Researcher: The target is a bacterial molybdopterin adenylyltransferase, possibly just one domain of it: MLRVGILTVSDRATAGVYEDRGGPAVRDFCEANLADHAGGWEPHSRVVPDEPPQIREAVLDLINEGCRLIIATGGTGPTARDVTPEAILPLLDKELPGFAEKMRADAWDEVPTAILARQACGVRGNALILTLPGSPKAIPQCLGAVWGAVPHCLKLIADNRPADV

The starting binder is a nanobody of 122 residues: QVQLVESGGGSVQAGGSLRLSCAASGSSFIIIRMGWYRQAPGKQRELVAAIIGYSTKQYADFVKGRFTISRDNAKNTVYLQMNSLKPEDTAVYYCKAYVLLLPGPLRLAKYWGQGTQVTVSS

In silico complex, binder last:
């Protein structure tokens, strides 16, 4: 059983002003690309505001729930309220900057504004943490760009111990 | 709605090449995954190759190195270049696409092509 944490970072979705479209897009991507995963998979979802303490708490809660892959969407742009990278980077045991580099490089030809994204990606314990832009269209583009590395990374870190809470 | 149109199947001698095409058309959608499955008589349908997003490629072990999948993003078309074909590659080849339908709530939809016969004679 692969548990996938799906974290939406959005002030507007948290306030109920706006329907979360990022979380469902991540779930649908996983359904398409984990359908044949041995042992199956299941989503664990959270919606939090653009606040670093709540982002960090949600990530740690998802790790404690046994999530091995955590995909956070939203808060990766350049505005004052975009704080997801600053919240996530301190949690990482090892940063894997190649994920974000590939996401931006692949998106550039179709979406030139991709270079404005500040995704933080890396590992904590046996969990791979990927951050993505909040746009529903960007989610399959970014995940698709790096998906070739995701199963292998999860295999490599499987025996790492979850970090203490 | 999304429609998949396949082409490029046919008969070839062992060692030959074929190029399959699958064009996706319809109103507003985002392709999450698109690729090829095959089914030989009496066997289950099996993955041959897929593209995830724009560029991540996945191949079944039995075709790695002989087949190449590619995508023309402007045409929403996926190609399977099949080289060094063997009689064991004889099957009906199906295109499959996973898409998110727009507008409104994003909803995953799955589509199959009609299938195209590939026959490789010794």
């Amino acid at each position: 059983m692969l548990r996938v944490g799906i974290l939406t970072v959005s002030d507007r979705a948290t306030a109920g002003v706006y329907e979360d479209r990022g979380g469902p897009a991540v779930r649908d991507f996983c359904e398409a690309n984990l359908a044949d995963h041995a042992g199956g998979w299941e989503p664990h979802s959270r919606v939090v505001p653009d606040e670093p303490p709540q982002i960090r708490e949600a990530v740690l809660d998802l790790i404690n729930e046994g999530c091995r892959l955590i995909i956070a969407t939203g808060g990766t742009g350049p505005t004052a309220r975009d704080v997801t990278p600053e919240a996530i980077l301190p949690l990482l045991d090892k940063e894997l900057p190649g994920f974000a580099e590939k996401m931006r490089a692949d998106a550039w030809d179709e979406v030139p504004t991709a270079i404005l994204a500040r995704q933080a990606c890396g590992v904590r314990g046996n969990a791979l943490i990927l951050t993505l832009p909040g746009s529903p269209k960007a989610i399959p583009q970014c995940l698709g760009a790096v998906w070739g590395a995701v199963p292998h990374c999860l295999k490599l870190i499987a025996d790492n111990r979850p970090a203490d809470v | 709605q999304v429609q998949l149109v396949e082409s490029g199947g046919g008969s070839v001698q062992a060692g030959g090449s074929l190029r399959l095409s699958c064009a996706a058309s319809g109103s507003s959608f985002i392709i999450i995954r698109m690729g090829w499955y095959r089914q030989a008589p009496g066997k289950q349908r099996e993955l041959v190759a897929a593209i995830i997003g724009y560029s991540t490629k996945q191949y079944a072990d039995f075709v790695k190195g002989r087949f190449t999948i590619s995508r023309d993003n402007a045409k929403n078309t996926v190609y399977l270049q099949m080289n060094s074909l063997k009689p064991e590659d004889t099957a009906v080849y199906y295109c499959k696409a996973y898409v998110l339908l727009l507008p409104g709530p994003l909803r995953l939809a799955k589509y199959w092509g009609q299938g195209t016969q590939v026959t490789v004679s010794s």

How does it sit on the target?

Modeller: All structures and binding effects here are computed by a model, and none is measured. Numbering runs sequentially along each chain, without an antibody scheme.

The nanobody lies against a mostly helical surface. In CDR1, I30 rests against the target's K137, I32 meets its F29, and R33 hydrogen-bonds to its N33. In CDR2, I52 nestles against the target's F29, N33 and W147, and Y54 against its Q141. The binder's S55 hydrogen-bonds to the target's K102 and D106, while T56 touches its W147 and bonds to its backbone at G144 and A145. Framework residue N73 bonds to the target's E110. From CDR3, Y98, L100, L106 and L108 cover the target's D28, E31, A32 and P136.

Each trial is compared with the parent, meaning the best design up to that point.

Researcher: Is S55R a favourable change for binding the target?

Modeller: No, it is predicted to be unfavourable. The CDR2 serine bonds to both K102 and D106 on the target, whereas the arginine variant cannot be placed reliably. A small hydroxyl suits a spot between opposite charges, and a long, positive side chain may be crowded there or repelled by the lysine. The parent keeps S55.

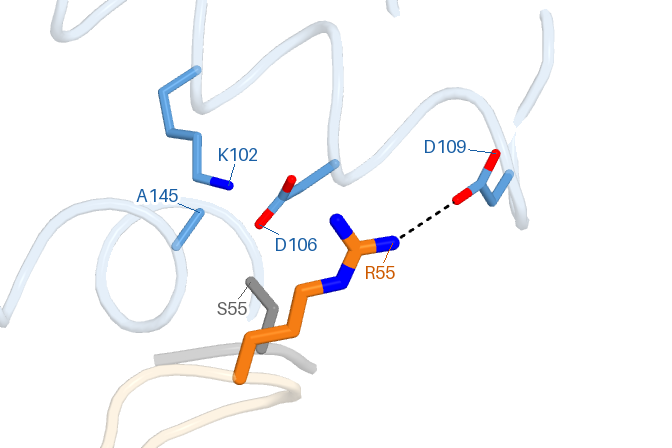
The binder's S55R near the target's K102, D106, D109 and A145, with the old side chain gray, the new one orange and target residues blue. Throughout, dashed lines are the polar contacts of just the one model drawn; the text goes by what most predictions agree on, which may be fewer bonds.

Researcher: Suppose L102E were present. Would the nanobody become a poorer binder?

Modeller: No, it is predicted to be about as good as before. This CDR3 leucine only grazes the target's K137, and glutamate forms a salt bridge with it. Meanwhile the binder's T56 loses its bond to the target's A145 backbone. That loss, or the cost of pulling charges out of water, may cancel the gain. The mutation is not kept.

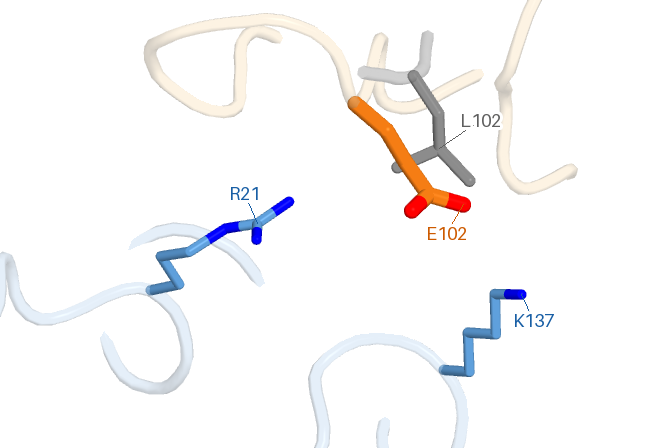
The binder's L102E with the target's R21 and K137.

Researcher: I only have budget for variants that improve binding. Does R33I qualify?

Modeller: It doesn't; predicted binding goes down. The CDR1 arginine hydrogen-bonds to the target's N33, which an isoleucine side chain cannot do, and the modelled complex becomes uncertain. The position probably needs arginine's reach and polar tip, so R33 stays.

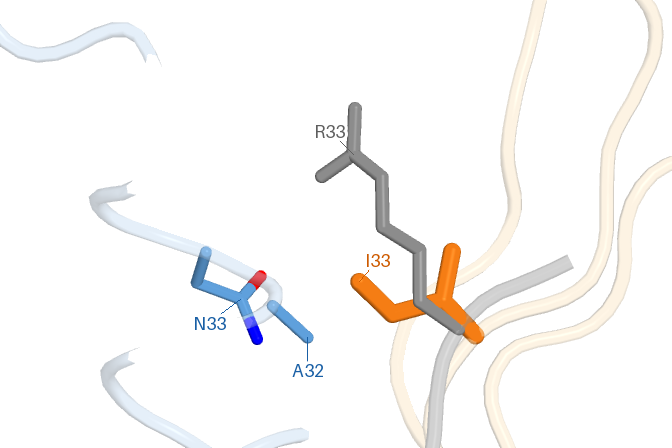
The binder's R33I beside the target's A32 and N33.

Researcher: Does the G53S+Y98E variant hold on to the target more tightly?

Modeller: Seemingly not; its predicted grip loosens. In the parent, G53 of CDR2 brushes the target's P140 and G144, and Y98 of CDR3 lies against its A32. The variant has no dependable binding geometry. Serine may not fit where glycine does, and glutamate puts a charge beside a nonpolar methyl group, but either could be responsible. Both are dropped.

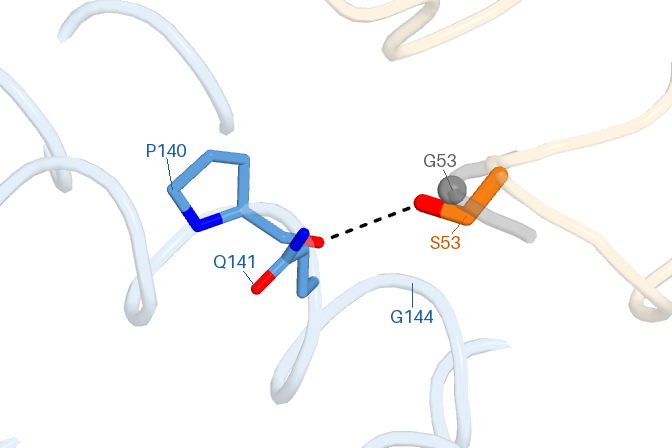
The binder's G53S with the target's P140, Q141 and G144.

Researcher: True or false: R33K+I52K would cost the binder some of its binding.

Modeller: True, binding is predicted to be lost, and the model settles on no clear arrangement. Lysine keeps the charge of the binder's R33 but may not reproduce its bond to the target's N33. The other lysine replaces I52, bringing a charge up against the target's aromatic F29 and W147. That looks costly, though this trial cannot separate the mutations. The parent is unchanged.

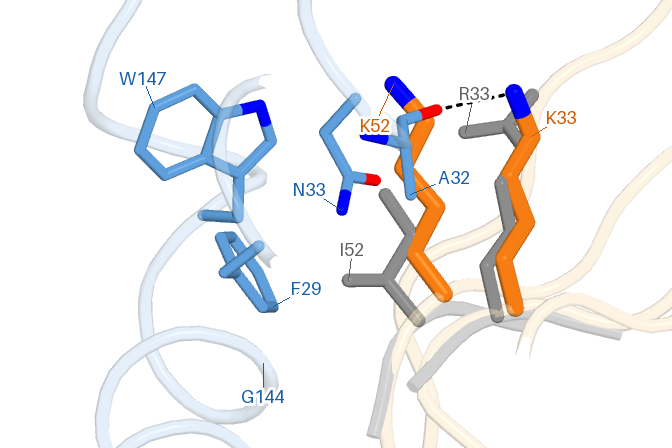
The binder's R33K+I52K among the target's F29, A32, N33, G144 and W147.

Researcher: Predict the outcome of Y54F+P103G on complex formation.

Modeller: Complex formation is predicted to be strongly favoured. At CDR2 position 54, tyrosine lies against the target's Q141, while phenylalanine contacts both Q141 and E110. Losing the hydroxyl may let the ring settle closer. CDR3 position 103 has no lasting contact as either proline or glycine, though glycine could free the loop to bend differently. Neither mutation can claim the gain alone, and both go into the new parent.

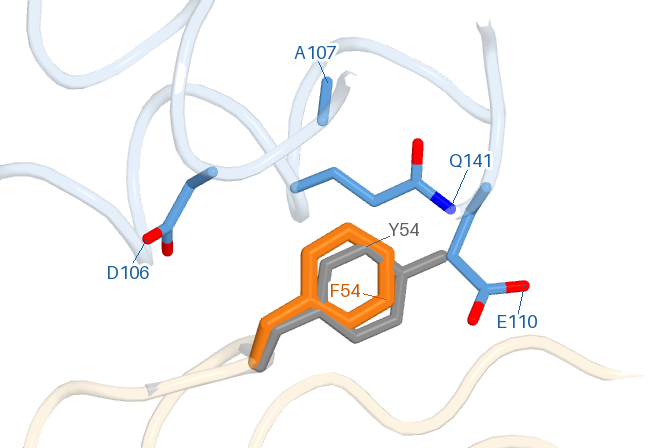
The binder's Y54F with the target's D106, A107, E110 and Q141.

Researcher: Is I32T+F54I a favourable change?

Modeller: No, it is predicted to be very unfavourable, and no trustworthy complex emerges. The binder's I32 gives the target's F29 a nonpolar partner, whereas threonine is smaller and more polar. At binder position 54, a short, branched isoleucine may fail to span the target's E110 and Q141 as the ring does. Either could explain the drop, and neither is retained.

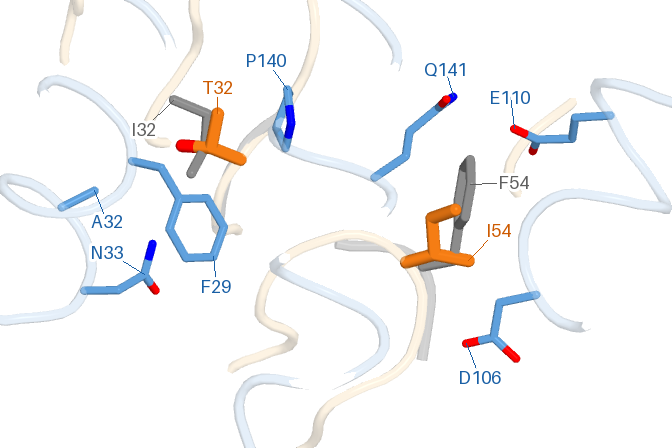
The binder's I32T+F54I with the target's F29, A32, N33, D106, E110, P140 and Q141.

Researcher: Suppose F54R were present. Would this become a poorer binder?

Modeller: No, a better one by prediction. Phenylalanine simply leans against the target's E110 and Q141. Arginine lies along the target's D106 and Q141, forms salt bridges with D106 and E110, and hydrogen-bonds to Q141. The binder's S55 gives up its bond to the target's K102, but matching this acidic patch with a long, positive side chain apparently outweighs that. R54 joins the parent.

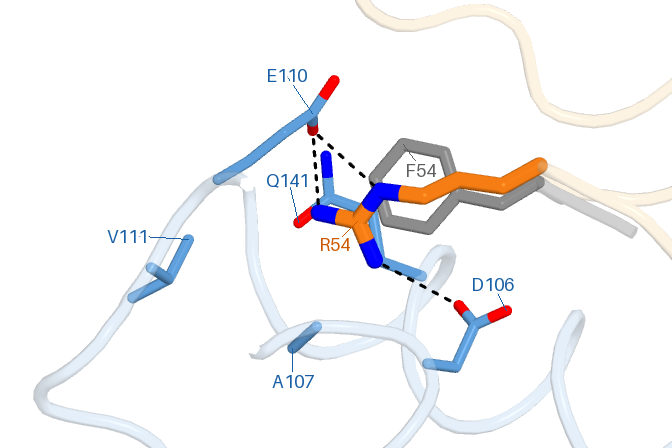
The binder's F54R with the target's D106, A107, E110, V111 and Q141.

Researcher: Does G53S+R54E qualify for my budget?

Modeller: It doesn't; predicted binding falls steeply, and the variant's placement is unreliable. Glutamate at binder position 54 would face the target's D106 and E110 with a like charge, probably turning attraction into repulsion. Serine also adds bulk where the binder's G53 skims the target's G144. G53S now appears in two losing pairs but never alone, so its share is unknown. The parent stands.

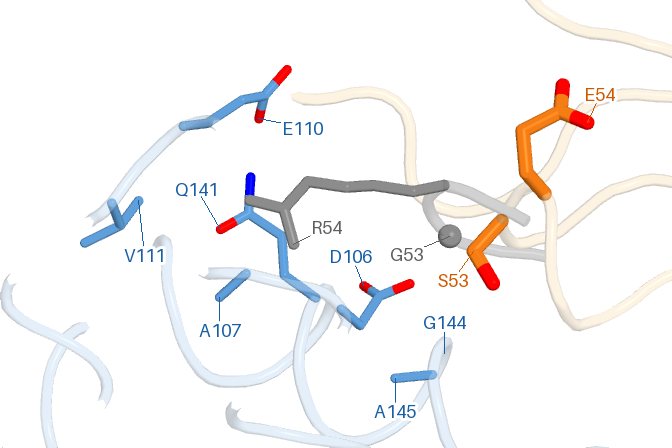
The binder's G53S+R54E, laid onto the earlier design's pose, with the target's D106, A107, E110, V111, Q141, G144 and A145.

Researcher: Does T56S+L100Y hold on more tightly?

Modeller: Seemingly not; the modelled grip loosens greatly. In CDR2, serine keeps threonine's bond to the target's G144 backbone, adds one at G148 and touches W147. In CDR3, tyrosine extends leucine's contact with the target's D28 to A25 and P140, and hydrogen-bonds to D28. The binder's framework Y37 also gains a bond to the target's D36.

However, the binder's R54 leaves the target's Q141, and its L106 leaves the target's R21. The larger ring may shift the whole nanobody, although the serine could contribute. Added local contacts do not guarantee a better interface, and both mutations are discarded.

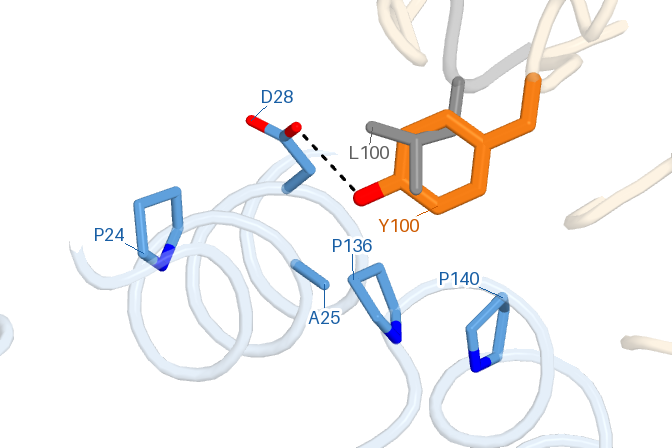
The binder's L100Y with the target's P24, A25, D28, P136 and P140.

Researcher: True or false: S55F would cost some binding.

Modeller: True, a great deal is predicted to be lost. Phenylalanine presses against the target's D106 but cannot replace serine's hydrogen bond to it. Next door, the binder's R54 gains a bond to the D106 backbone and loses hold of the target's Q141. As with arginine at position 55, bulk seems to be the problem, so serine remains.

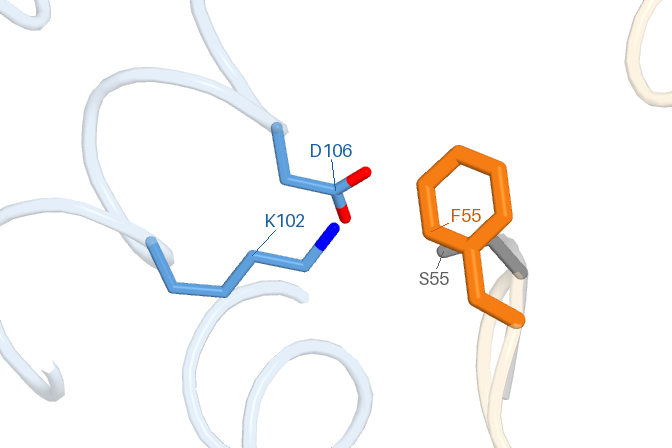
The binder's S55F beside the target's K102 and D106.

Researcher: Predict the outcome of R54V+L102D on complex formation.

Modeller: It is predicted to be strongly disfavoured. Valine makes no sustained contact, giving up arginine's salt bridges to the target's D106 and E110 and its bond to Q141. Aspartate at binder position 102 forms a salt bridge with the target's K137, in place of leucine's backbone bond to its R21. The binder's L106 also slips off the target's R21 and A25. Losing R54 is a likely cause, but the aspartate may add to it. Neither is carried forward.

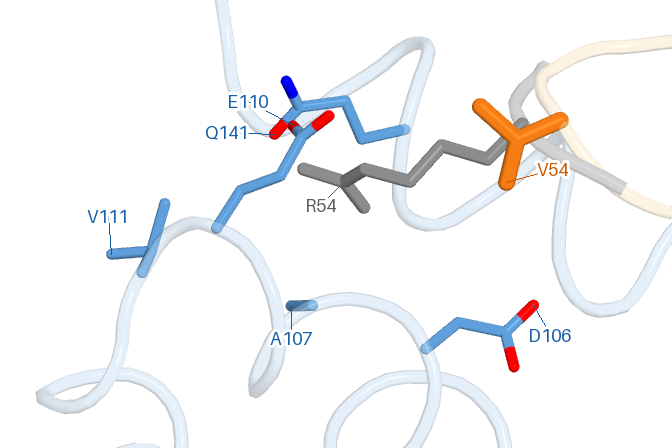
The binder's R54V with the target's D106, A107, E110, V111 and Q141.

Researcher: Is I32Y a favourable change?

Modeller: No, the prediction is strongly unfavourable. The CDR1 isoleucine fits against the target's F29, and with tyrosine the model finds no convincing way to seat the binder. An aromatic partner for F29 sounds reasonable, but the space is probably too tight for the ring and its hydroxyl. I32 stays.

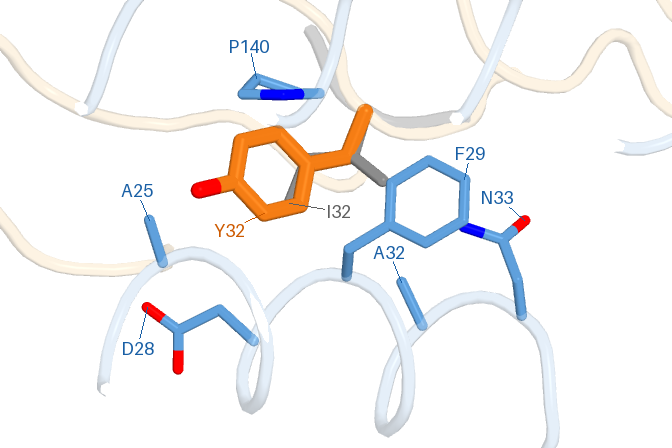
The binder's I32Y with the target's A25, D28, F29, A32, N33 and P140.

Researcher: Suppose S55K+L100Y were present. Would this become a poorer binder?

Modeller: Yes, a much poorer one in the model. Lysine trades serine's hydrogen bond to the target's D106 for a salt bridge, but comes close to the target's equally positive K102. Tyrosine keeps leucine's contact with the target's D28, reaches P140 and bonds to the A25 backbone.

The binder's R33 and Y37 gain contacts, yet its I30 leaves the target's K137, and its R54 loses both its snug fit against the target's D106 and its bond to Q141. Both L100Y variants disturb R54, which suggests a shifted binder, though neither isolates the tyrosine. The parent is retained.

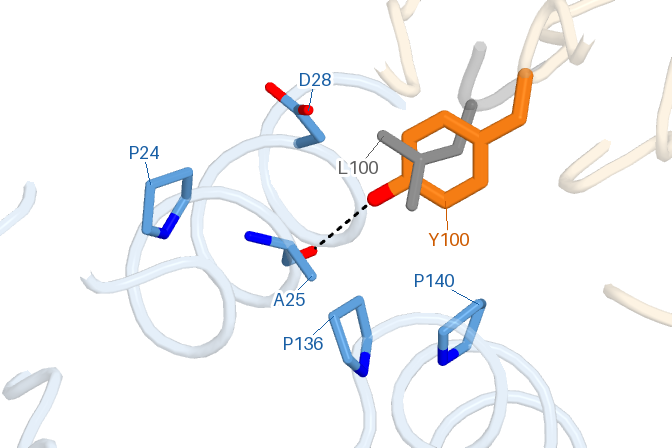
The binder's L100Y near the target's P24, A25, D28, P136 and P140.

Researcher: Does G104H qualify as an improvement?

Modeller: It qualifies; predicted binding goes up. This CDR3 glycine offers only a backbone bond to the target's R21. Histidine lies against R21 and hydrogen-bonds to both it and the target's E19, plausibly because its flat ring can donate and accept hydrogen bonds. The binder's G103 also gains a backbone bond to R21, and its I30 reaches the target's P140. H104 is kept.

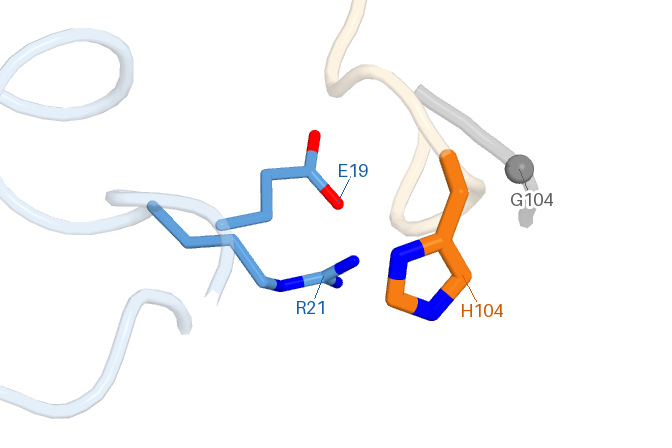
The binder's G104H with the target's E19 and R21.

Researcher: Which design is best overall?

Modeller: The one carrying Y54R+P103G+G104H. It is predicted to bind far better than the start, with a confidently modelled interface, though real binding is unknown.

Its sequence is: QVQLVESGGGSVQAGGSLRLSCAASGSSFIIIRMGWYRQAPGKQRELVAAIIGRSTKQYADFVKGRFTISRDNAKNTVYLQMNSLKPEDTAVYYCKAYVLLLGHPLRLAKYWGQGTQVTVSS

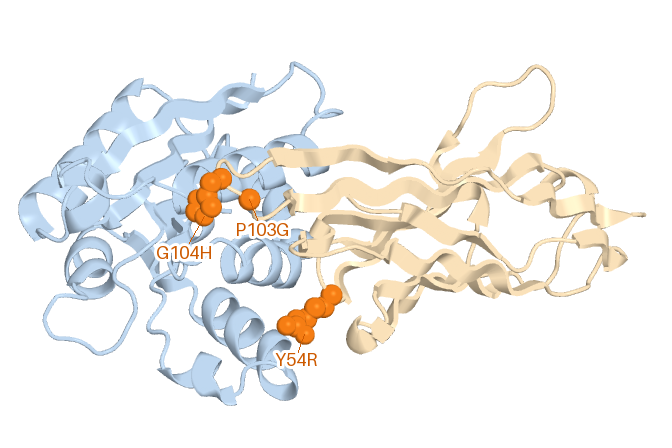
The whole final complex, with the target pale blue, the binder pale orange and side chains that differ from the start as orange spheres.

Researcher: What does this target want from a binder?

Modeller: The predictions favour a long, positive side chain at binder position 54, facing the target's D106 and E110, with a small hydroxyl beside it at 55. They favour keeping the nonpolar I32 and I52 against the target's F29, and R33 bonded to its N33. In CDR3 they favour histidine at 104 for the target's E19 and R21, with the leucines at 100, 106 and 108 left covering the surface around the target's A25 and D28. Glycine at binder position 103 is supported only as part of a pair.

They argue against bulk at binder positions 32 and 55, and against isoleucine at 33. On the weaker evidence of paired mutations, they also discourage acidic or short, branched residues at 54, lysine at 52, serine at 53, glutamate at 98 and tyrosine at 100. A salt bridge to the target's K137 brings no predicted gain by itself, and new contacts are best judged by what they displace elsewhere.